Q: What are the two proteins?

A: The target is S-adenosylmethionine decarboxylase from Chloroflexota, and its partner is a 64-residue minibinder.

Q: I have this target sequence: MLVHLMLELYNIDRGILENEPLLRRVLTEYPDRVGMEKVSPVHLYDIETSNPLDAGMSGFVVIAQSHISLHAWPEYGEVDIDICSCKEFSQEDAIAYAKEIFQTDDVESHFVVRATRSLRPDEPDPARLEAALAARRKKATEVR

And this starting binder: SDDDEVAEIYAAIKQHLLRAFKKALKKNKDNGEDDEEAAKAYIKKLRKLHRYYRRYFRRRRRFQ

The two are predicted to dock like this:
Amino acid sequence: MLVHLMLELYNIDRGILENEPLLRRVLTEYPDRVGMEKVSPVHLYDIETSNPLDAGMSGFVVIAQSHISLHAWPEYGEVDIDICSCKEFSQEDAIAYAKEIFQTDDVESHFVVRATRSLRPDEPDPARLEAALAARRKKATEVR
Amino acid sequence: SDDDEVAEIYAAIKQHLLRAFKKALKKNKDNGEDDEEAAKAYIKKLRKLHRYYRRYFRRRRRFQ
């Protein structure tokens, strides 16, 4: 069994999202908060893009069967955090930690439980995700 | 819900990417190579997926 807690935090000061030592600290501390041991160094990189609105830091750390990752979007004042774990953990504690560090109360969360054997090993790409999102938008417009 | 279905699809794609990355880590470890290139490739793929993910939920916020 794998659990995915996906957090979207909004209304964050861009200075926090550009603070590399702080973002590195988040990836260093989160494993302890979810009761998992790091099995890799922290990886954190400044991602350059042709569209400067999409630029920012992304990073991750590997834990046991999964990972913890973050993606900072300074131009939007946002961060996305993924906590994928083979063990249950306190979602409330994980969310409280993120709110404290990023100094915001504006959080959305999504929780997904997946069996470890549930999906075929396909190479996923953005087009597949985009197609799935398009199908969901069409369904919502049809008022079902 | 539709949001749960989107999150499940996204989680599935990320799980496949993670499996590939962990396989690359094991190969690099066996060969005495560092992981920087593989890690950069992995996180860039994840950031690209998150661009789509963010657009979906951000659009919903503006209409709710």

Where do they meet?

A: The binder's two helices lie across the target's strands. That surface offers aromatic residues such as Y45, F60 and W73 and acids such as E8, E78, D80 and D82, with a target helix carrying L129 and L133 alongside. All structures and binding effects here are computed and would need experiments to confirm them.

Q: R47->M in the binder: good idea or bad idea for binding?

A: Bad idea; predicted binding drops. On helix 2, R47 hydrogen-bonds to target S58 and the backbone of D54, A55, M57 and A72. Methionine keeps only a contact with target I47, so the lost polar network is the likely cost. The start remains the running best.

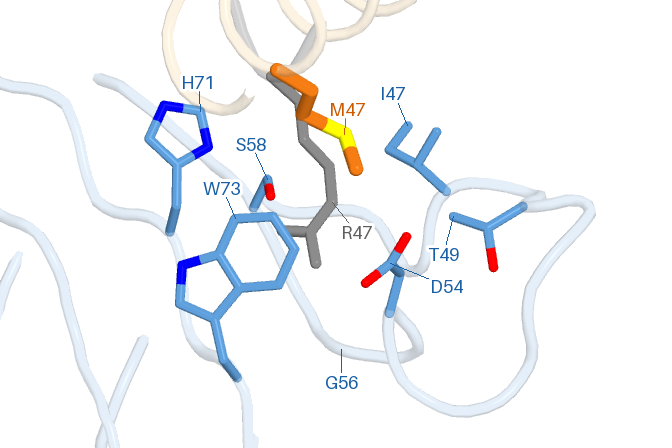
R47->M near target I47, D54, S58 and W73, with the old side chain gray, the new one orange and target residues blue. Only one of the repeated predictions is pictured each time, with dashes for its possible hydrogen bonds; only those that persist from model to model count as bonds in the text.

Q: Are D2->S, R51->M and R60->P likely to strengthen binding?

A: No, they are predicted to be neutral and are not kept. M51 rests against target D54, as arginine does, and adds W73. S2 only grazes target R136, and position 60 has no stable partner either way.

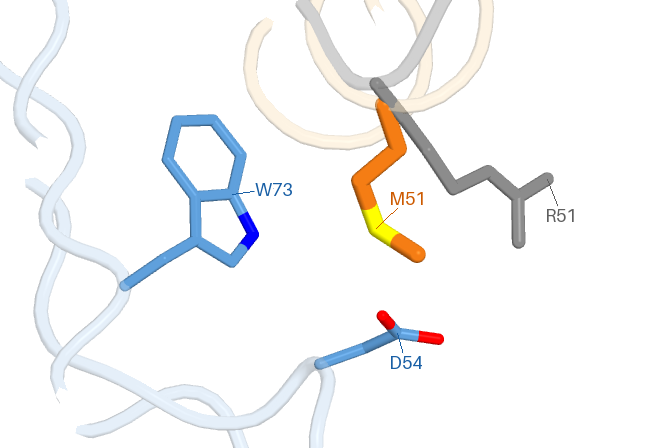
R51->M beside target D54 and W73.

Q: Would Y52->F hurt how this binder sticks?

A: No, no real effect is expected. Y52, on helix 2, has no lasting target contact in this design, and phenylalanine just brushes target R137. The hydroxyl seems to have little to do here, and tyrosine stays.

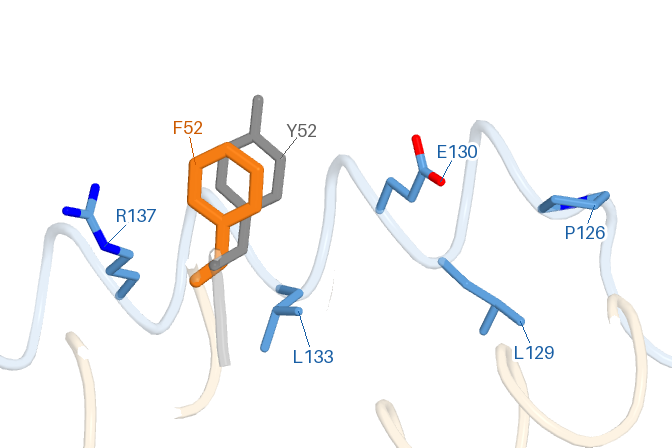
Y52->F near target P126, E130 and R137.

Q: Would A11->Q, R47->N and L49->W be a step backward?

A: Yes, modelled binding worsens. Q11 gains hydrogen bonds to target H4 and D82, and W49 settles against target P126, L129 and E130. But the short N47 bonds to target S58 and H71 without arginine's backbone network. That loss plausibly outweighs the gains, and all three are dropped.

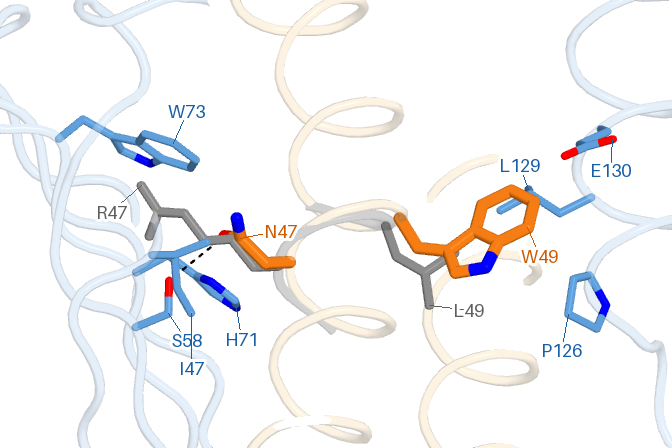
R47->N and L49->W with target S58, H71, P126, L129 and E130.

Q: A11->H, K14->V and R51->K: good idea or bad?

A: Neither, really. Predicted binding holds steady, and the running best is unchanged. On helix 1, position 11 moves from target H4 to L2, and V14 gives up the salt bridge to target D82. Binder Y10 now hydrogen-bonds to that acid and K51 pairs with target D54, which may compensate.

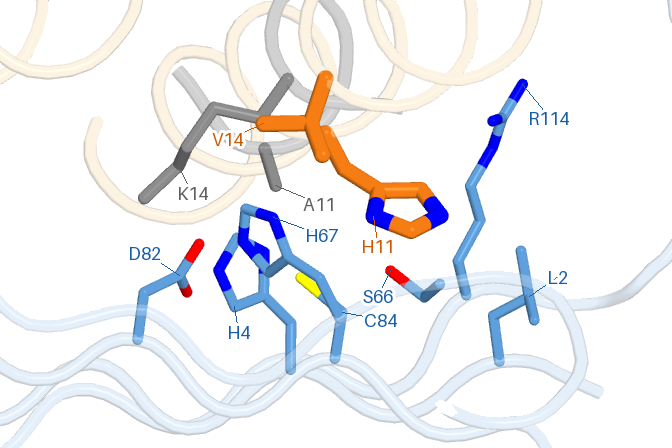
A11->H and K14->V among target L2, H4, H67 and D82.

Q: Are A11->R, A39->T and Y42->V likely to strengthen binding?

A: No, they are predicted to weaken it and are discarded. Y42 lies against target F60 and hydrogen-bonds to H67, while valine reaches neither. T39 keeps target Y45 but loses H43 and F60, and R11 trades target H4 for a faint touch on M6. Thinner cover over the aromatic patch may be responsible.

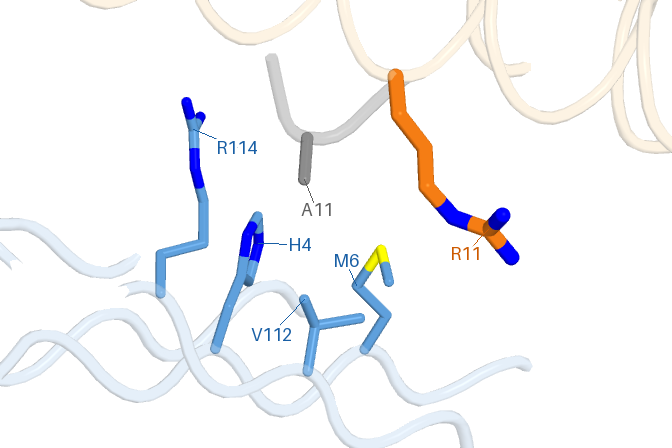
A11->R near target H4, M6, V112 and R114.

Q: Would K48->L, Y53->A and Y56->N hurt binding?

A: No, the predictions show no real effect. A53 loses the tyrosine's contact with target M6 and hydrogen bond to E8, while N56 gains a hydrogen bond to target R137, perhaps an even trade. Position 48 stays unengaged. None is carried forward.

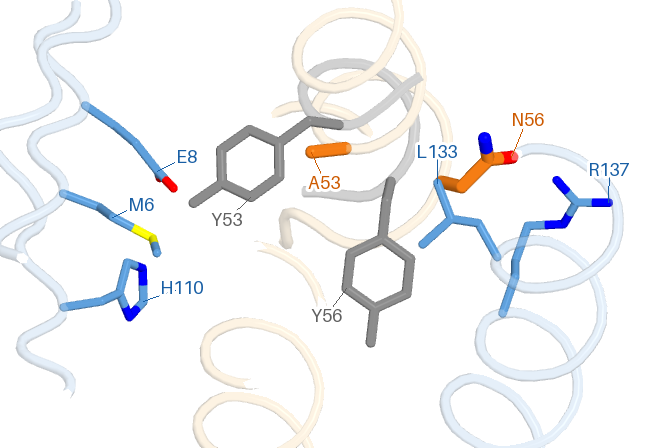
Y53->A and Y56->N with target M6, E8 and R137.

Q: Would I43->A, Y53->F and R54->Q be a step backward?

A: No, in predicted binding it is more like standing still, so the start stays. A43 covers less surface but still meets target Y45 and F60. F53 keeps its packing without the hydrogen bond to target E8. Q54 exchanges a salt bridge with target D54 for a hydrogen bond to E78. Each retains some contact, which may explain the tolerance.

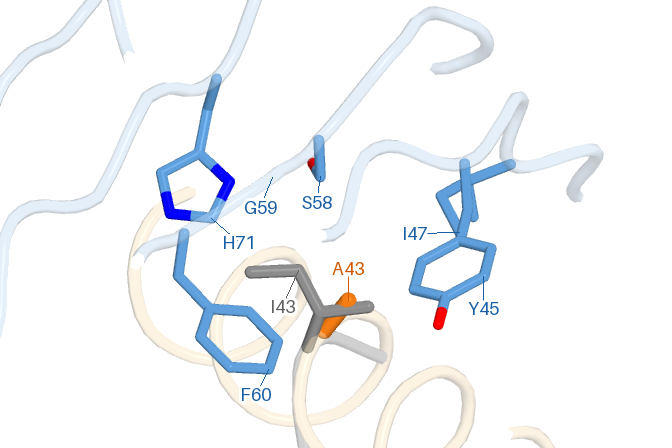
I43->A near target Y45, S58, F60 and H71.

Q: H50->S: good idea or bad?

A: Good idea; predicted affinity rises, and this mutant becomes the running best. On helix 2, serine keeps histidine's contact with target H71 and hydrogen bond to D80. Binder Y10 now reaches target M6 and hydrogen-bonds to D80 too, while A7 meets target H110. A few contacts fade elsewhere, but the smaller side chain may let helix 1 seat better.

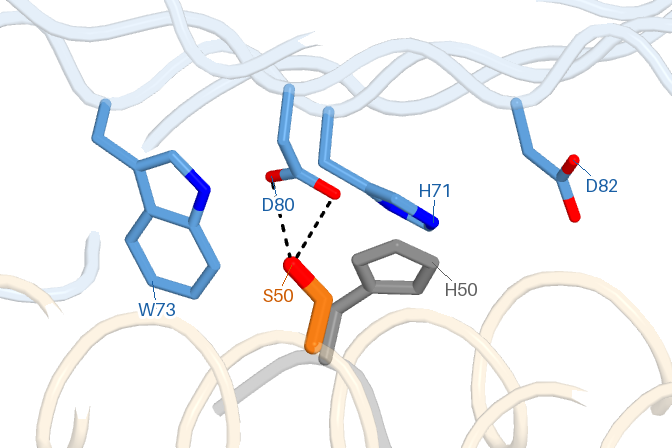
H50->S beside target H71, W73, D80 and D82.

Q: Is R51->K alone likely to strengthen binding?

A: No, it is computed to be neutral, so arginine stays. Lysine keeps target W73 and loses D54, while binder S50 gains a hydrogen bond to W73. Position 51 appears to accept several long side chains.

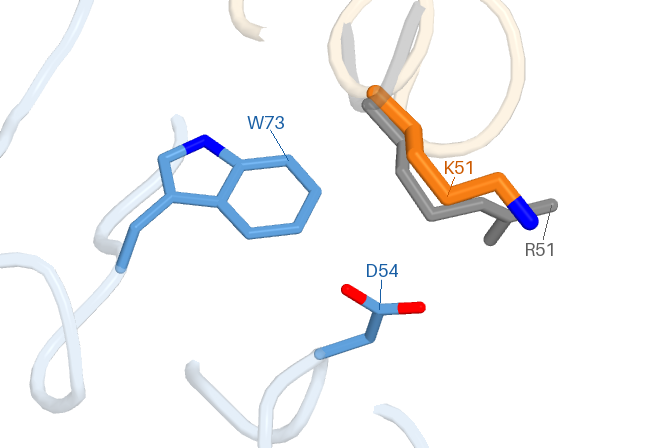
R51->K beside target D54 and W73.

Q: Would F63->S hurt how the binder sticks?

A: Yes, it is predicted to hurt, and F63 is retained. Near the end of helix 2, it only skims target R144, and serine has no stable contact, so local contacts hardly explain the result. Farther away, the links from binder A7 to target H110 and binder Y10 to target D80 disappear.

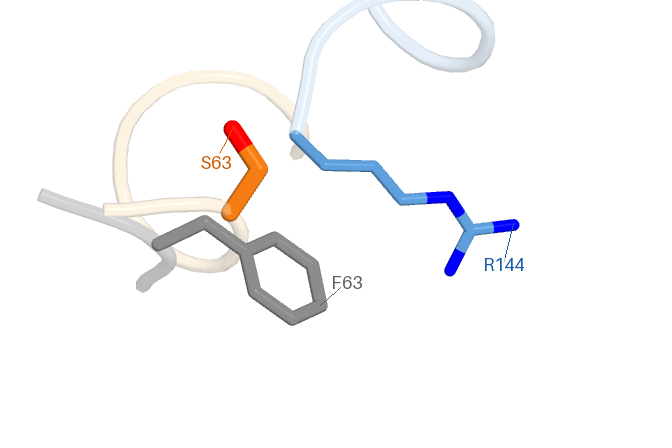
F63->S near target R144.

Q: Would L18->F, N31->D and A39->I be a step backward?

A: No, a predicted step forward, and all three join S50 in the running best. On helix 1, L18 touches only target S66, whereas F18 spans V62, S66 and H67. On helix 2, I39 adds target Y45 to H43 and F60. D31, like asparagine, has no steady partner. Fuller hydrophobic packing is a reasonable explanation, though no single replacement can take the credit.

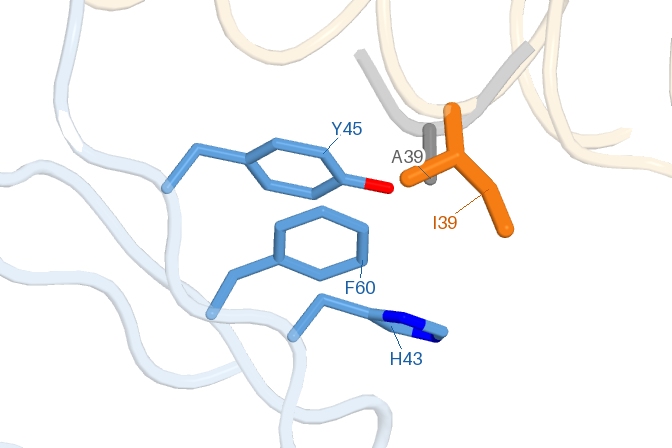
A39->I with target H43, Y45 and F60.

Q: E5->A, Y10->W and Y52->E: good idea or bad?

A: Bad idea; computed binding drops, and none is kept. A5 loses the salt bridge to target R136. W10 touches target M6 and L133 but lacks the hydrogen bond to D80. Y52, which by now lies on target P126 and hydrogen-bonds to E130, gives way to a glutamate paired with target R137. Any of these losses could contribute.

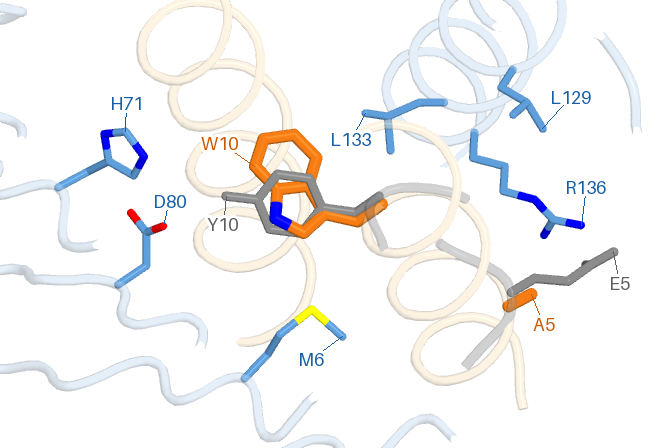
Y10->W and E5->A with target M6, D80, L133 and R136.

Q: Are S1->V, F18->I and R58->M likely to strengthen binding?

A: No, they are predicted to weaken it greatly and are discarded. I18 keeps only target H67 from the ring's contacts. M58 touches target E8, Y10 and E78 but cannot form arginine's salt bridge with E78. V1 merely grazes target R136. The whole binder also shifts, so the damage is hard to assign.

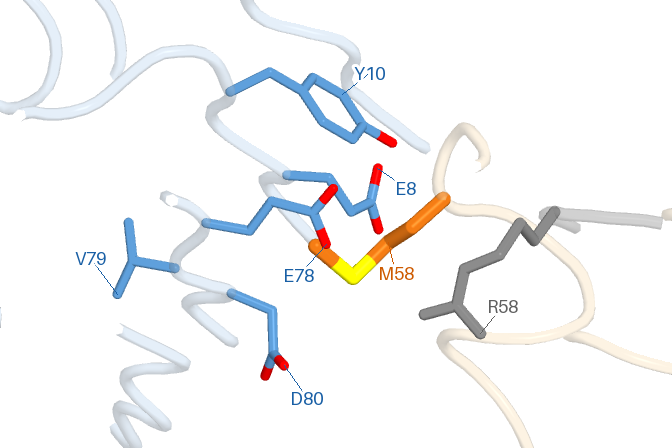
R58->M near target E8, Y10 and E78, with the old binder laid onto the new pose.

Q: Would K14->D, F18->Y and R19->F hurt binding?

A: Yes, they are expected to, so the running best stands. D14 puts a negative charge near target D82, probably turning attraction into repulsion. Y18 hydrogen-bonds to the backbone of target S66 but loses V62. F19 gives up arginine's hold on target L119 and the T116 backbone. The binder's position moves here too.

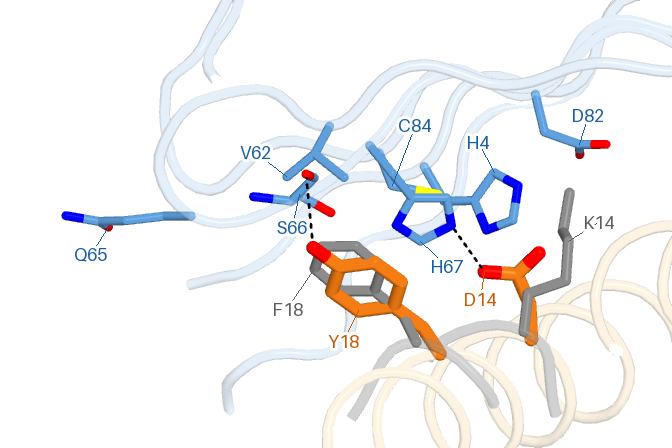
F18->Y and K14->D among target H4, V62, S66, H67 and D82.

Q: Would R19->Q, Y52->E and R54->N be a step backward?

A: Yes, predicted binding worsens, and they are not kept. Q19 retains target L119 without the bond to T116, and E52 again trades target P126 and E130 for R137. R54 reaches across target E8, Y10, W73 and D80 and pairs with E78, whereas N54 only hydrogen-bonds to D80. Lost reach and charge may both matter.

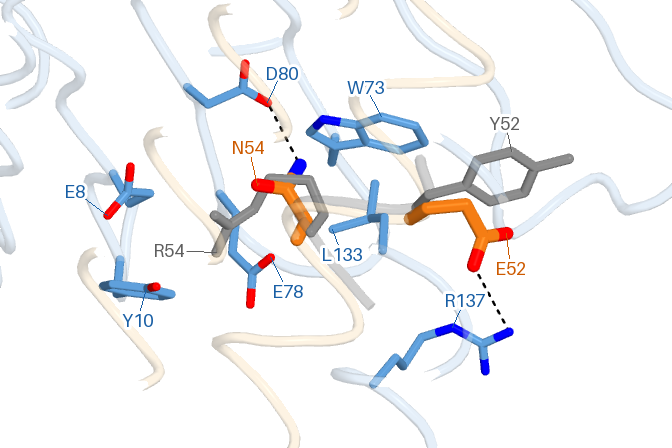
R54->N and Y52->E with target E8, W73, E78, D80 and R137.

Q: Which design is best overall?

A: The one carrying H50->S, L18->F, N31->D and A39->I. It is predicted to bind far better than the start, with a confidently modelled interface.

Its sequence is: SDDDEVAEIYAAIKQHLFRAFKKALKKNKDDGEDDEEAIKAYIKKLRKLSRYYRRYFRRRRRFQ

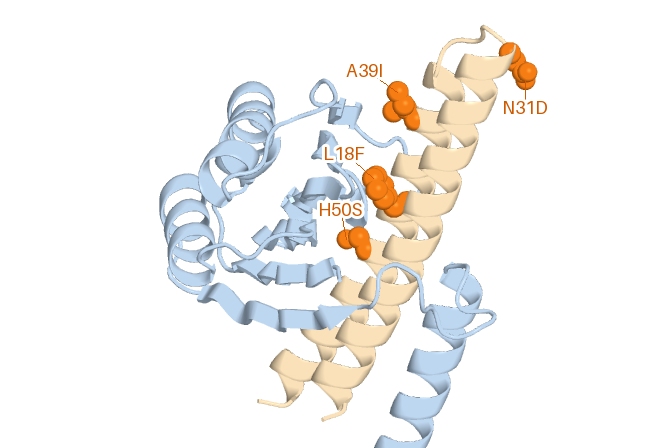
The final complex, with the target pale blue, the binder pale orange and side chains that differ from the start as orange spheres.

Q: What does this target want from a binder?

A: The predictions favor arginine at binder position 47, bonding to the target backbone around D54 to M57, and a small polar serine at 50 beside target D80. Single replacements support both. Binder Y10 also seems valuable, since its bond to D80 appears with S50 and is missing from every later mutant predicted to bind worse.

Grouped replacements suggest, less firmly, phenylalanine at 18 over target V62 and H67, with isoleucine at 39 and an aromatic at 42 around target F60. They also favor basic residues facing the target's acids, with K14 at D82 and R54 and R58 at E78, although uncharged residues at 14 and 54 are tolerated in some combinations. Binder positions 43, 51 and 53 look more forgiving.

The predictions argue against replacing R47, placing an acid beside target D82, or stripping the rings from 18 and 42. They also favor keeping F63, however little of the target it appears to touch.